The target is a bacterial thioredoxin domain-containing protein: MKVIKINSLWCPACLIMNNLLDKVKDKYALDIIDYDYDEDHEKIKIYNIGKILPVIIFLDNNNKEIKRIIGELKIKELTKILDNLERGF

The starting binder is a nanobody: QVKLQESGGGLVQPGGSLRLSCASSVPLSSFVQYGWYRQAPGKQRELVAGINGDGNTDYADSVKGRFTISRDDAKNTVFLQMNSLTTEDTAVYYCNALRFGPNDNDEYWGQGTQVTVSS

The site spans target strand residues, including Ile4, Ile33 and Leu59, a helix carrying Glu42, Lys43, Lys45, Ile46 and Tyr47, and a loop around Asn63. At the start, the nanobody's CDR1 and CDR2 each meet the helix and the loop, while Phe100 of CDR3 lies against the strands.

Numbering is sequential along each chain, with no antibody scheme, and residues below are the nanobody's unless marked as the target's. All structures and changes in binding here are computed, not measured.

## Variant 1: Val32Phe

Does the Val32Phe variant gain or lose affinity for the target?

Result: It gains a great deal of predicted affinity and becomes the running best. In CDR1, Val32 rests only against target Asn63. Phenylalanine keeps that contact and reaches target Ile4 and Ile33, while Asn52 picks up target Tyr47. The larger ring probably covers a hydrophobic patch that valine is too short to reach.

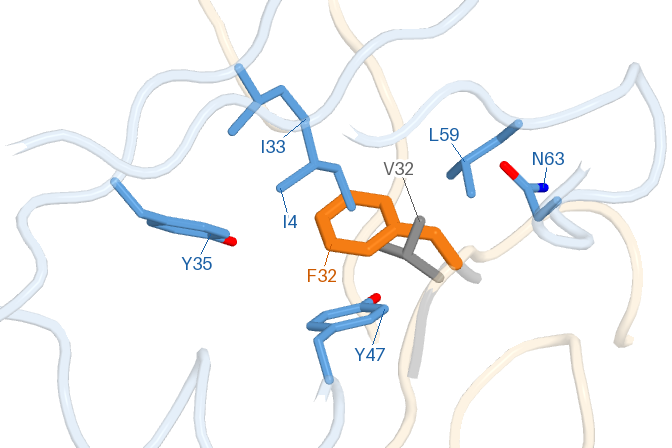
Val32Phe, with the old side chain gray, the new one orange, and target residues including Ile4, Ile33 and Asn63 blue. The close-ups each come from a single predicted structure, whose polar contacts are dashed; only those that persist from model to model count as bonds in the text.

## Variant 2: Phe32Met and Asp104Leu

Do Phe32Met and Asp104Leu strengthen the nanobody's hold?

Result: No, predicted binding gets much weaker. Met32 still reaches target Ile4 and Ile33 but trades target Asn63 for Leu59. In CDR3, position 104 goes from grazing target Ile32 through Asp34 to grazing target Lys43. Asn52, Phe100 and Asn105 also lose contacts. A flexible chain may be a poor substitute for the ring, though either mutation could be responsible.

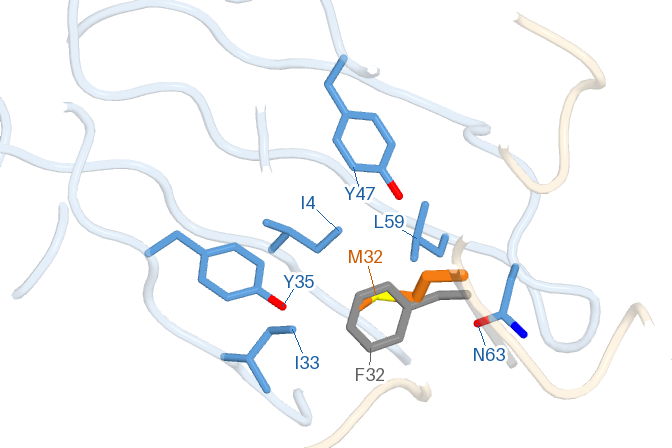
Phe32Met with target Ile4, Ile33, Leu59 and Asn63.

## Variant 3: Asn105Asp

What happens to binding when the nanobody carries Asn105Asp?

Result: Binding is predicted to deteriorate sharply. Asn105 in CDR3 lies against target Ile33, and with aspartate the nanobody cannot be placed reliably. The two side chains are similar in shape, so the likely problem is a negative charge beside a hydrophobic residue, on a stretch that also carries target Asp31 and Asp34.

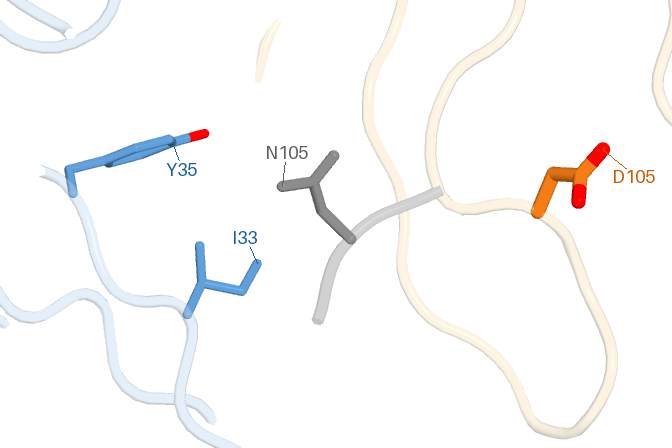
Asn105Asp, laid onto the earlier pose, with target Ile33 and Tyr35.

## Variant 4: Glu107Trp

Glu107Trp: good idea or bad idea for binding?

Result: Bad idea, as modelled binding drops. In the running best, Glu107 of CDR3 only brushes target Lys43. Tryptophan makes fuller contact and CDR1 gains some too, but Ser29, Leu47 and Asn52 lose contacts. Removing a negative charge near lysine may cost more than the ring returns.

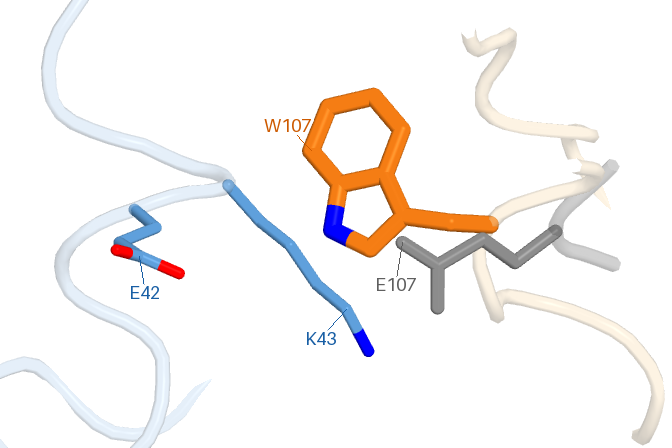
Glu107Trp with target Glu42 and Lys43, the old binder laid onto the new pose.

## Variant 5: Phe32Gly and Asn52Met

Are Phe32Gly and Asn52Met likely to strengthen binding?

Result: No, they are expected to weaken it greatly. Phe32 covers target Ile4 and Ile33, and Asn52 in CDR2 meets target Ile46 and Tyr47. With both replaced, no dependable arrangement emerges. Stripping away the ring is a plausible cause, but its effect cannot be separated from methionine's.

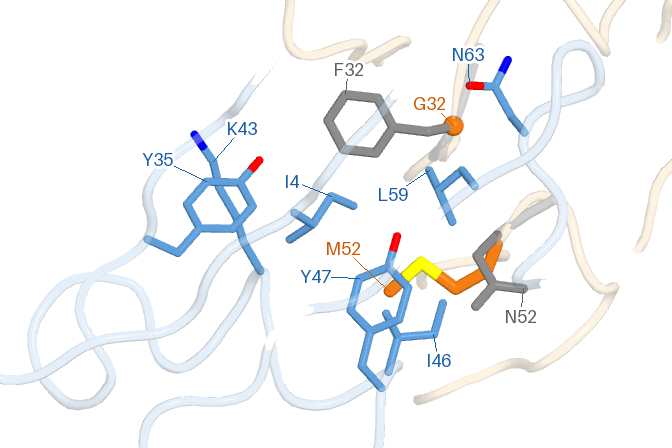
Phe32Gly and Asn52Met, laid onto the earlier pose, with target Ile4, Ile46, Tyr47 and Asn63.

## Variant 6: Phe31Leu

Does affinity rise or fall with Phe31Leu?

Result: Predicted affinity falls steeply. Both side chains merely skim target Asn63, and the only contact lost is between Ser29 and target Asn62. The contacts do not explain so large a drop; perhaps the ring supports the shape of CDR1.

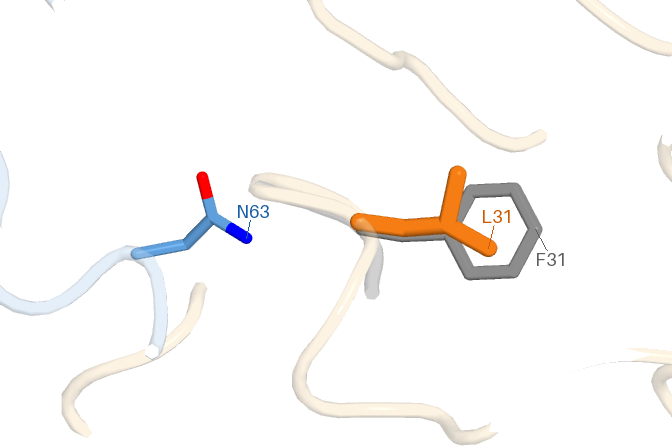
Phe31Leu with target Asn63.

## Variant 7: Asn52Val and Phe100Tyr

Do Asn52Val and Phe100Tyr tighten the grip on the target?

Result: No, computed binding is far weaker. In the running best, Asn52 sits against the target helix, and Phe100 nestles among target Lys2, Val3, Asp31, Ile33 and Leu59. The variant has no trustworthy placement. Tyrosine's hydroxyl may fit that snug site poorly, although this pair alone cannot tell us which mutation matters.

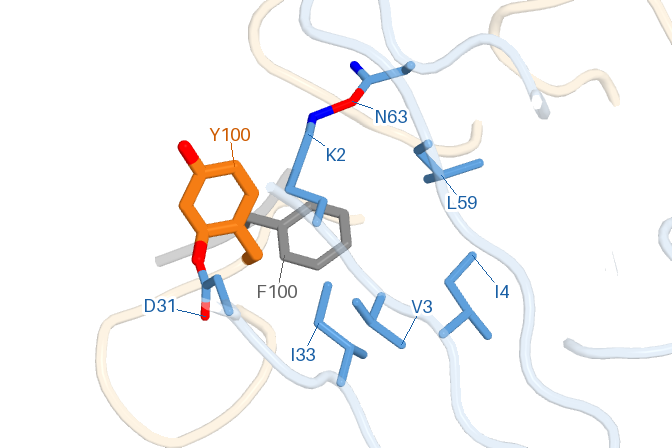
Phe100Tyr with target Lys2, Val3, Asp31, Ile33 and Leu59.

## Variant 8: Asp104Phe

What does Asp104Phe do to binding?

Result: Predicted binding stays level, and the mutation is not kept. Asp104 lightly touches target Ile32, Ile33 and Asp34, whereas phenylalanine finds no lasting partner. A hydrophobic ring seems to offer little without a surface to settle on.

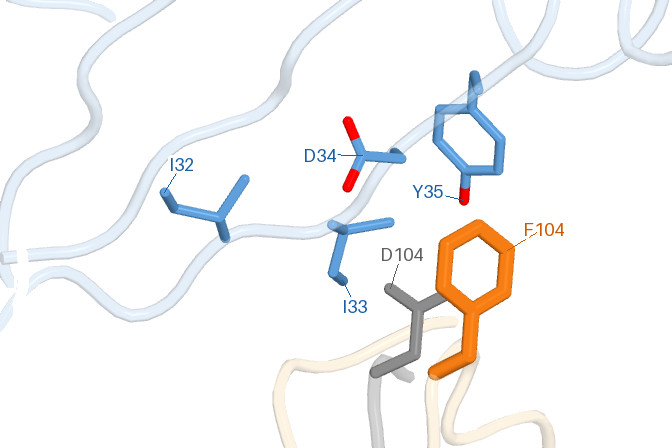
Asp104Phe with target Ile32, Ile33, Asp34 and Tyr35.

## Variant 9: Asn52Val

Is Asn52Val on its own a good or a bad idea?

Result: Neither, really. Modelled binding holds steady, so Asn52 stays. Valine meets the same target residues, Ile46 and Tyr47. New hydrogen bonds form to the helix elsewhere, while Ser29 slips off target Asn62. This tolerance points to Phe100Tyr as the likelier cause of the loss in variant 7.

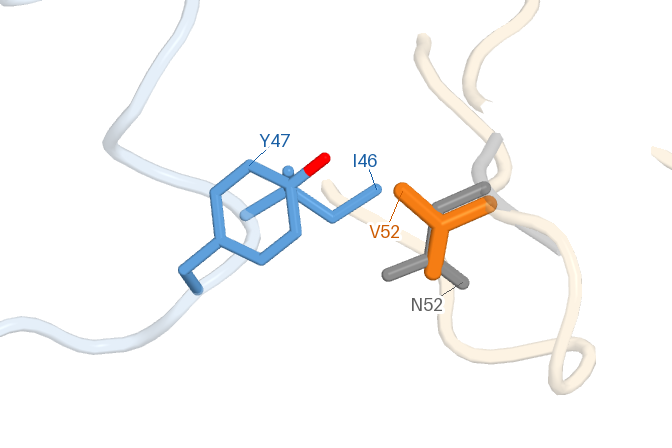
Asn52Val with target Ile46 and Tyr47.

## Variant 10: Gly53Tyr

Is Gly53Tyr likely to improve binding?

Result: No, the prediction is much weaker binding. Gly53 in CDR2 lies just within reach of target Asn63 and Lys64, and with tyrosine the docking becomes uncertain. There may be no room for a large ring so near the target loop.

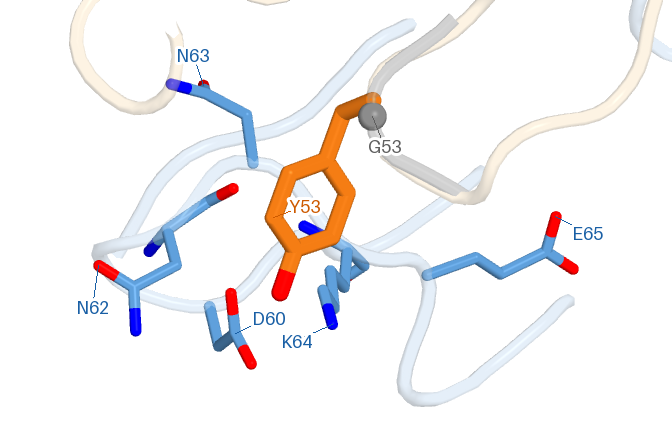
Gly53Tyr, laid onto the earlier pose, with target Asn62, Asn63, Lys64 and Glu65.

## Variant 11: Asp58Leu and Gly101Thr

Does the variant with Asp58Leu and Gly101Thr gain or lose affinity?

Result: It loses predicted affinity. Leu58 in CDR2 stays against target Lys45 and Ile46 but cannot keep aspartate's salt bridge to that lysine. In CDR3, position 101 shifts its glancing contact from target Asp31 to Ile33. Among other gains and losses, Phe100 leaves target Leu59. Either the change at 58 or a disturbed CDR3 could account for the drop.

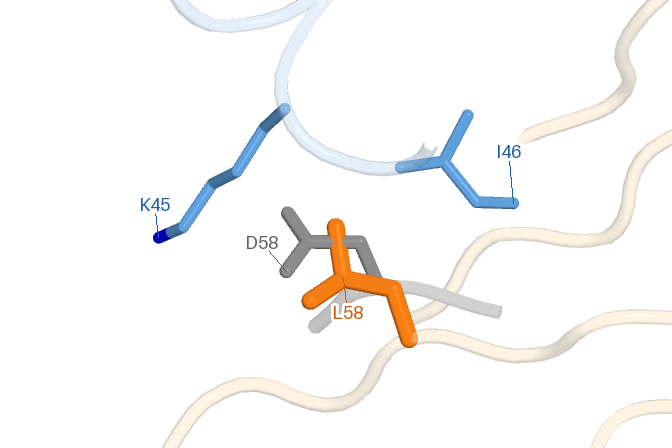
Asp58Leu with target Lys45 and Ile46.

## Variant 12: Tyr59Gly

Does Tyr59Gly strengthen the hold on the target?

Result: Yes, predicted binding strengthens, and the running best now carries Val32Phe and Tyr59Gly. Position 59 in CDR2 only grazes target Lys45, before and after. The gains appear at Gln33, which hydrogen-bonds to target Tyr35 and Tyr47 and meets target Ile46, a contact Asp58 gives up. Removing the ring, or loosening the backbone, may let the nanobody seat better on the helix.

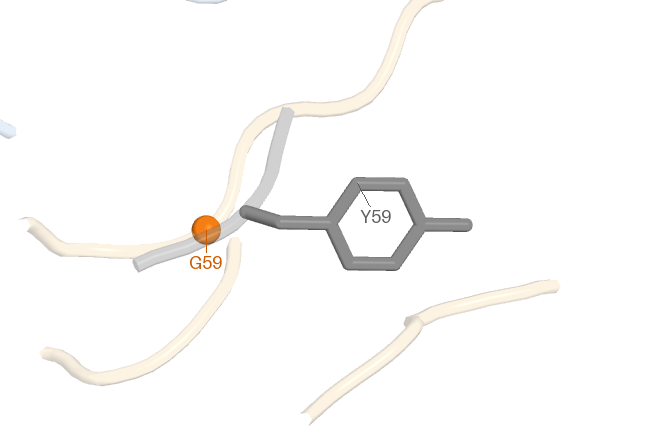
Tyr59Gly, with no target residue close enough to be drawn.

## Variant 13: Pro102Arg

How does binding respond to Pro102Arg?

Result: Computed binding is about the same, and Pro102 remains. Neither side chain at this CDR3 position engages the target consistently. Contacts elsewhere, mostly in CDR1, come and go without evident net benefit.

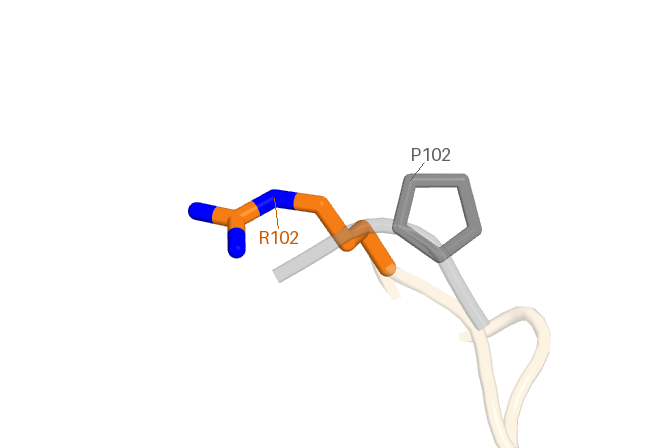
Pro102Arg, the old binder laid onto the new pose, with no target residue near enough to draw.

## Variant 14: Asn103Gly and Asn105Asp

Asn103Gly with Asn105Asp: good or bad for binding?

Result: Bad, with a large predicted drop. Position 103 in CDR3 has no stable target contact either way. The nanobody adopts a different pose, in which residue 105 leaves target Ile33 and just brushes target Lys80, Asn84 and Arg87. Given variant 3, aspartate is the main suspect.

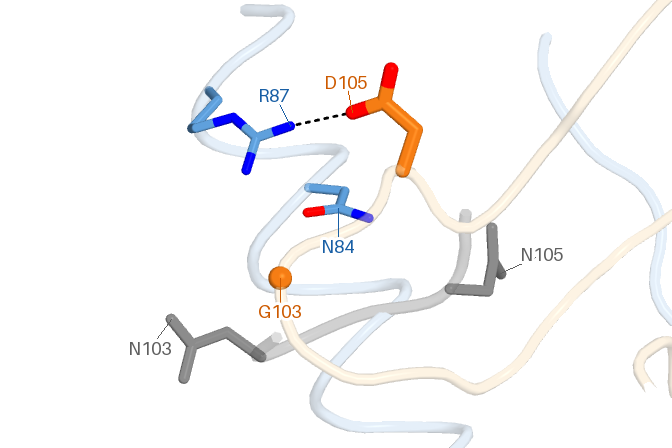
Asn105Asp and Asn103Gly with target Asn84 and Arg87, the old binder laid onto the new pose.

## Variant 15: Asn105Asp

With Gly59 in place, is Asn105Asp alone likely to strengthen binding?

Result: No, it is predicted to weaken it severely. The pose changes, and residue 105 exchanges target Ile33 for a faint touch on target Asn84. Aspartate is therefore enough to cause a large loss without Asn103Gly, consistent with its charge being unwelcome here.

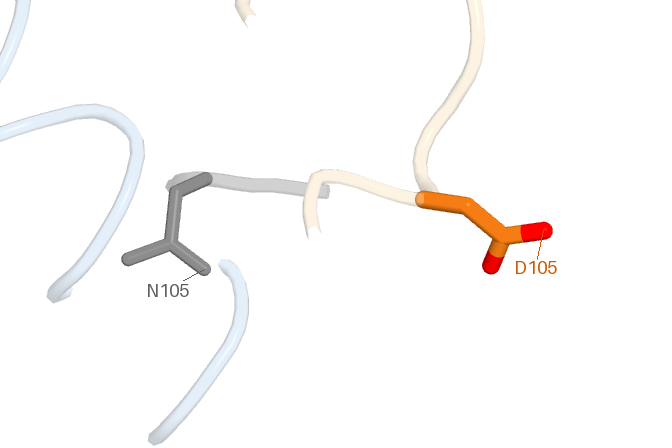
Asn105Asp, the old binder laid onto the new pose, with no target residue in drawing range.

## Variant 16: Gln33Val and Gly53Ala

Do Gln33Val and Gly53Ala raise or lower affinity?

Result: Predicted affinity is essentially unchanged, and neither is kept. Val33 in CDR1 gives up the hydrogen bonds to target Tyr35 and Tyr47 but lies against target Ile46 and Tyr47. Ala53 meets target Asn63 more fully than glycine does. Added packing may offset the lost bonds, and the fit of alanine supports size as tyrosine's problem at 53.

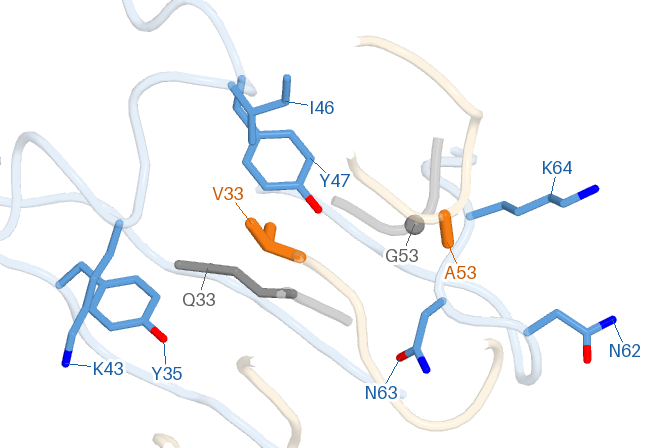
Gln33Val and Gly53Ala with target Tyr35, Ile46, Tyr47 and Asn63.

## Variant 17: Asp58Ala and Asn103Gly

Do Asp58Ala and Asn103Gly make the nanobody hold on more tightly?

Result: Yes, modelled binding strengthens, and both join the running best. Ala58 keeps the contact with target Lys45, and position 103 still has no steady partner. Gly59 and framework Asp61 gain backbone hydrogen bonds to target Lys45 and Glu42, respectively. A smaller residue at 58 may let this stretch approach the helix, and unlike in variant 11, Asp58 has no salt bridge to lose. Neither mutation is tested alone, so the credit belongs to the pair.

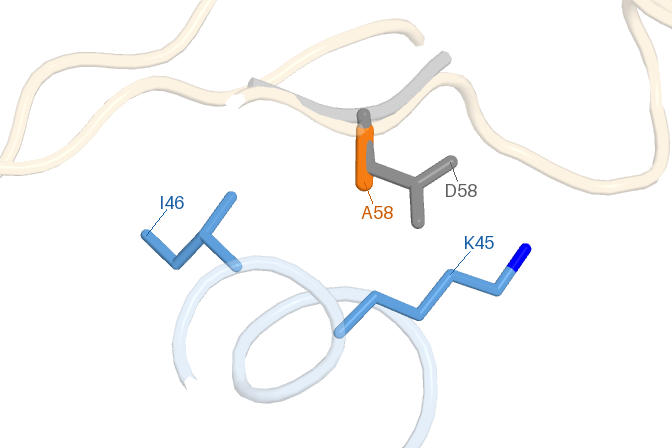
Asp58Ala with target Lys45 and Ile46.

## Variant 18: Ser29Asn and Ile51Leu

What happens to binding with Ser29Asn and Ile51Leu?

Result: It is expected to stay level, and the running best stands. Asn29 in CDR1 retains the backbone hydrogen bond to target Asn63 but loses serine's contact with target Asn62. Position 51 in CDR2 skims target Ile46 either way. Exchanges of contacts across CDR1 appear to cancel out.

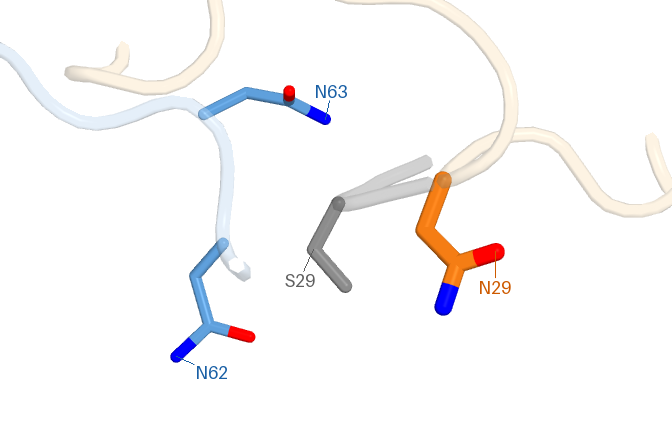
Ser29Asn with target Asn62 and Asn63.

## What this target wants

The best design overall carries Val32Phe, Asp58Ala, Tyr59Gly and Asn103Gly. Its interface is modelled with confidence, and it is predicted to bind far better than the starting nanobody.

Its sequence is: QVKLQESGGGLVQPGGSLRLSCASSVPLSSFFQYGWYRQAPGKQRELVAGINGDGNTAGADSVKGRFTISRDDAKNTVFLQMNSLTTEDTAVYYCNALRFGPGDNDEYWGQGTQVTVSS

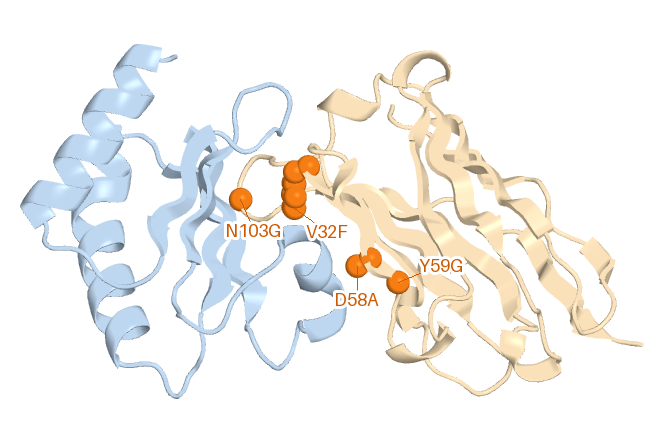
The whole final complex, with the target pale blue, the binder pale orange, and side chains that differ from the start as orange spheres.

The predictions favor phenylalanine at both 32 and 100, covering the target's hydrophobic strand surface around Ile4, Ile33 and Leu59, with neutral Asn105 alongside. They also favor keeping Phe31, despite its slight direct contact.

Along the target helix, positions 33 and 52 need side chains that fit against target Ile46 and Tyr47. Glutamine and asparagine add hydrogen bonds, though valine appears tolerated at either. The favored design has small residues at 58 and 59, with backbone hydrogen bonds to the helix and a salt bridge from Asp61 to target Lys45. Ser29, Ser30 and Asp54 hold the target loop.

The predictions argue against aspartate at 105, leucine at 31, a bulky ring at 53 and tryptophan at 107. Paired mutations also warn, less directly, against replacing Phe32 or adding a hydroxyl to Phe100. Larger side chains at 102 and 104 bring no predicted gain, so added bulk seems to pay only where a matching target surface lies within reach.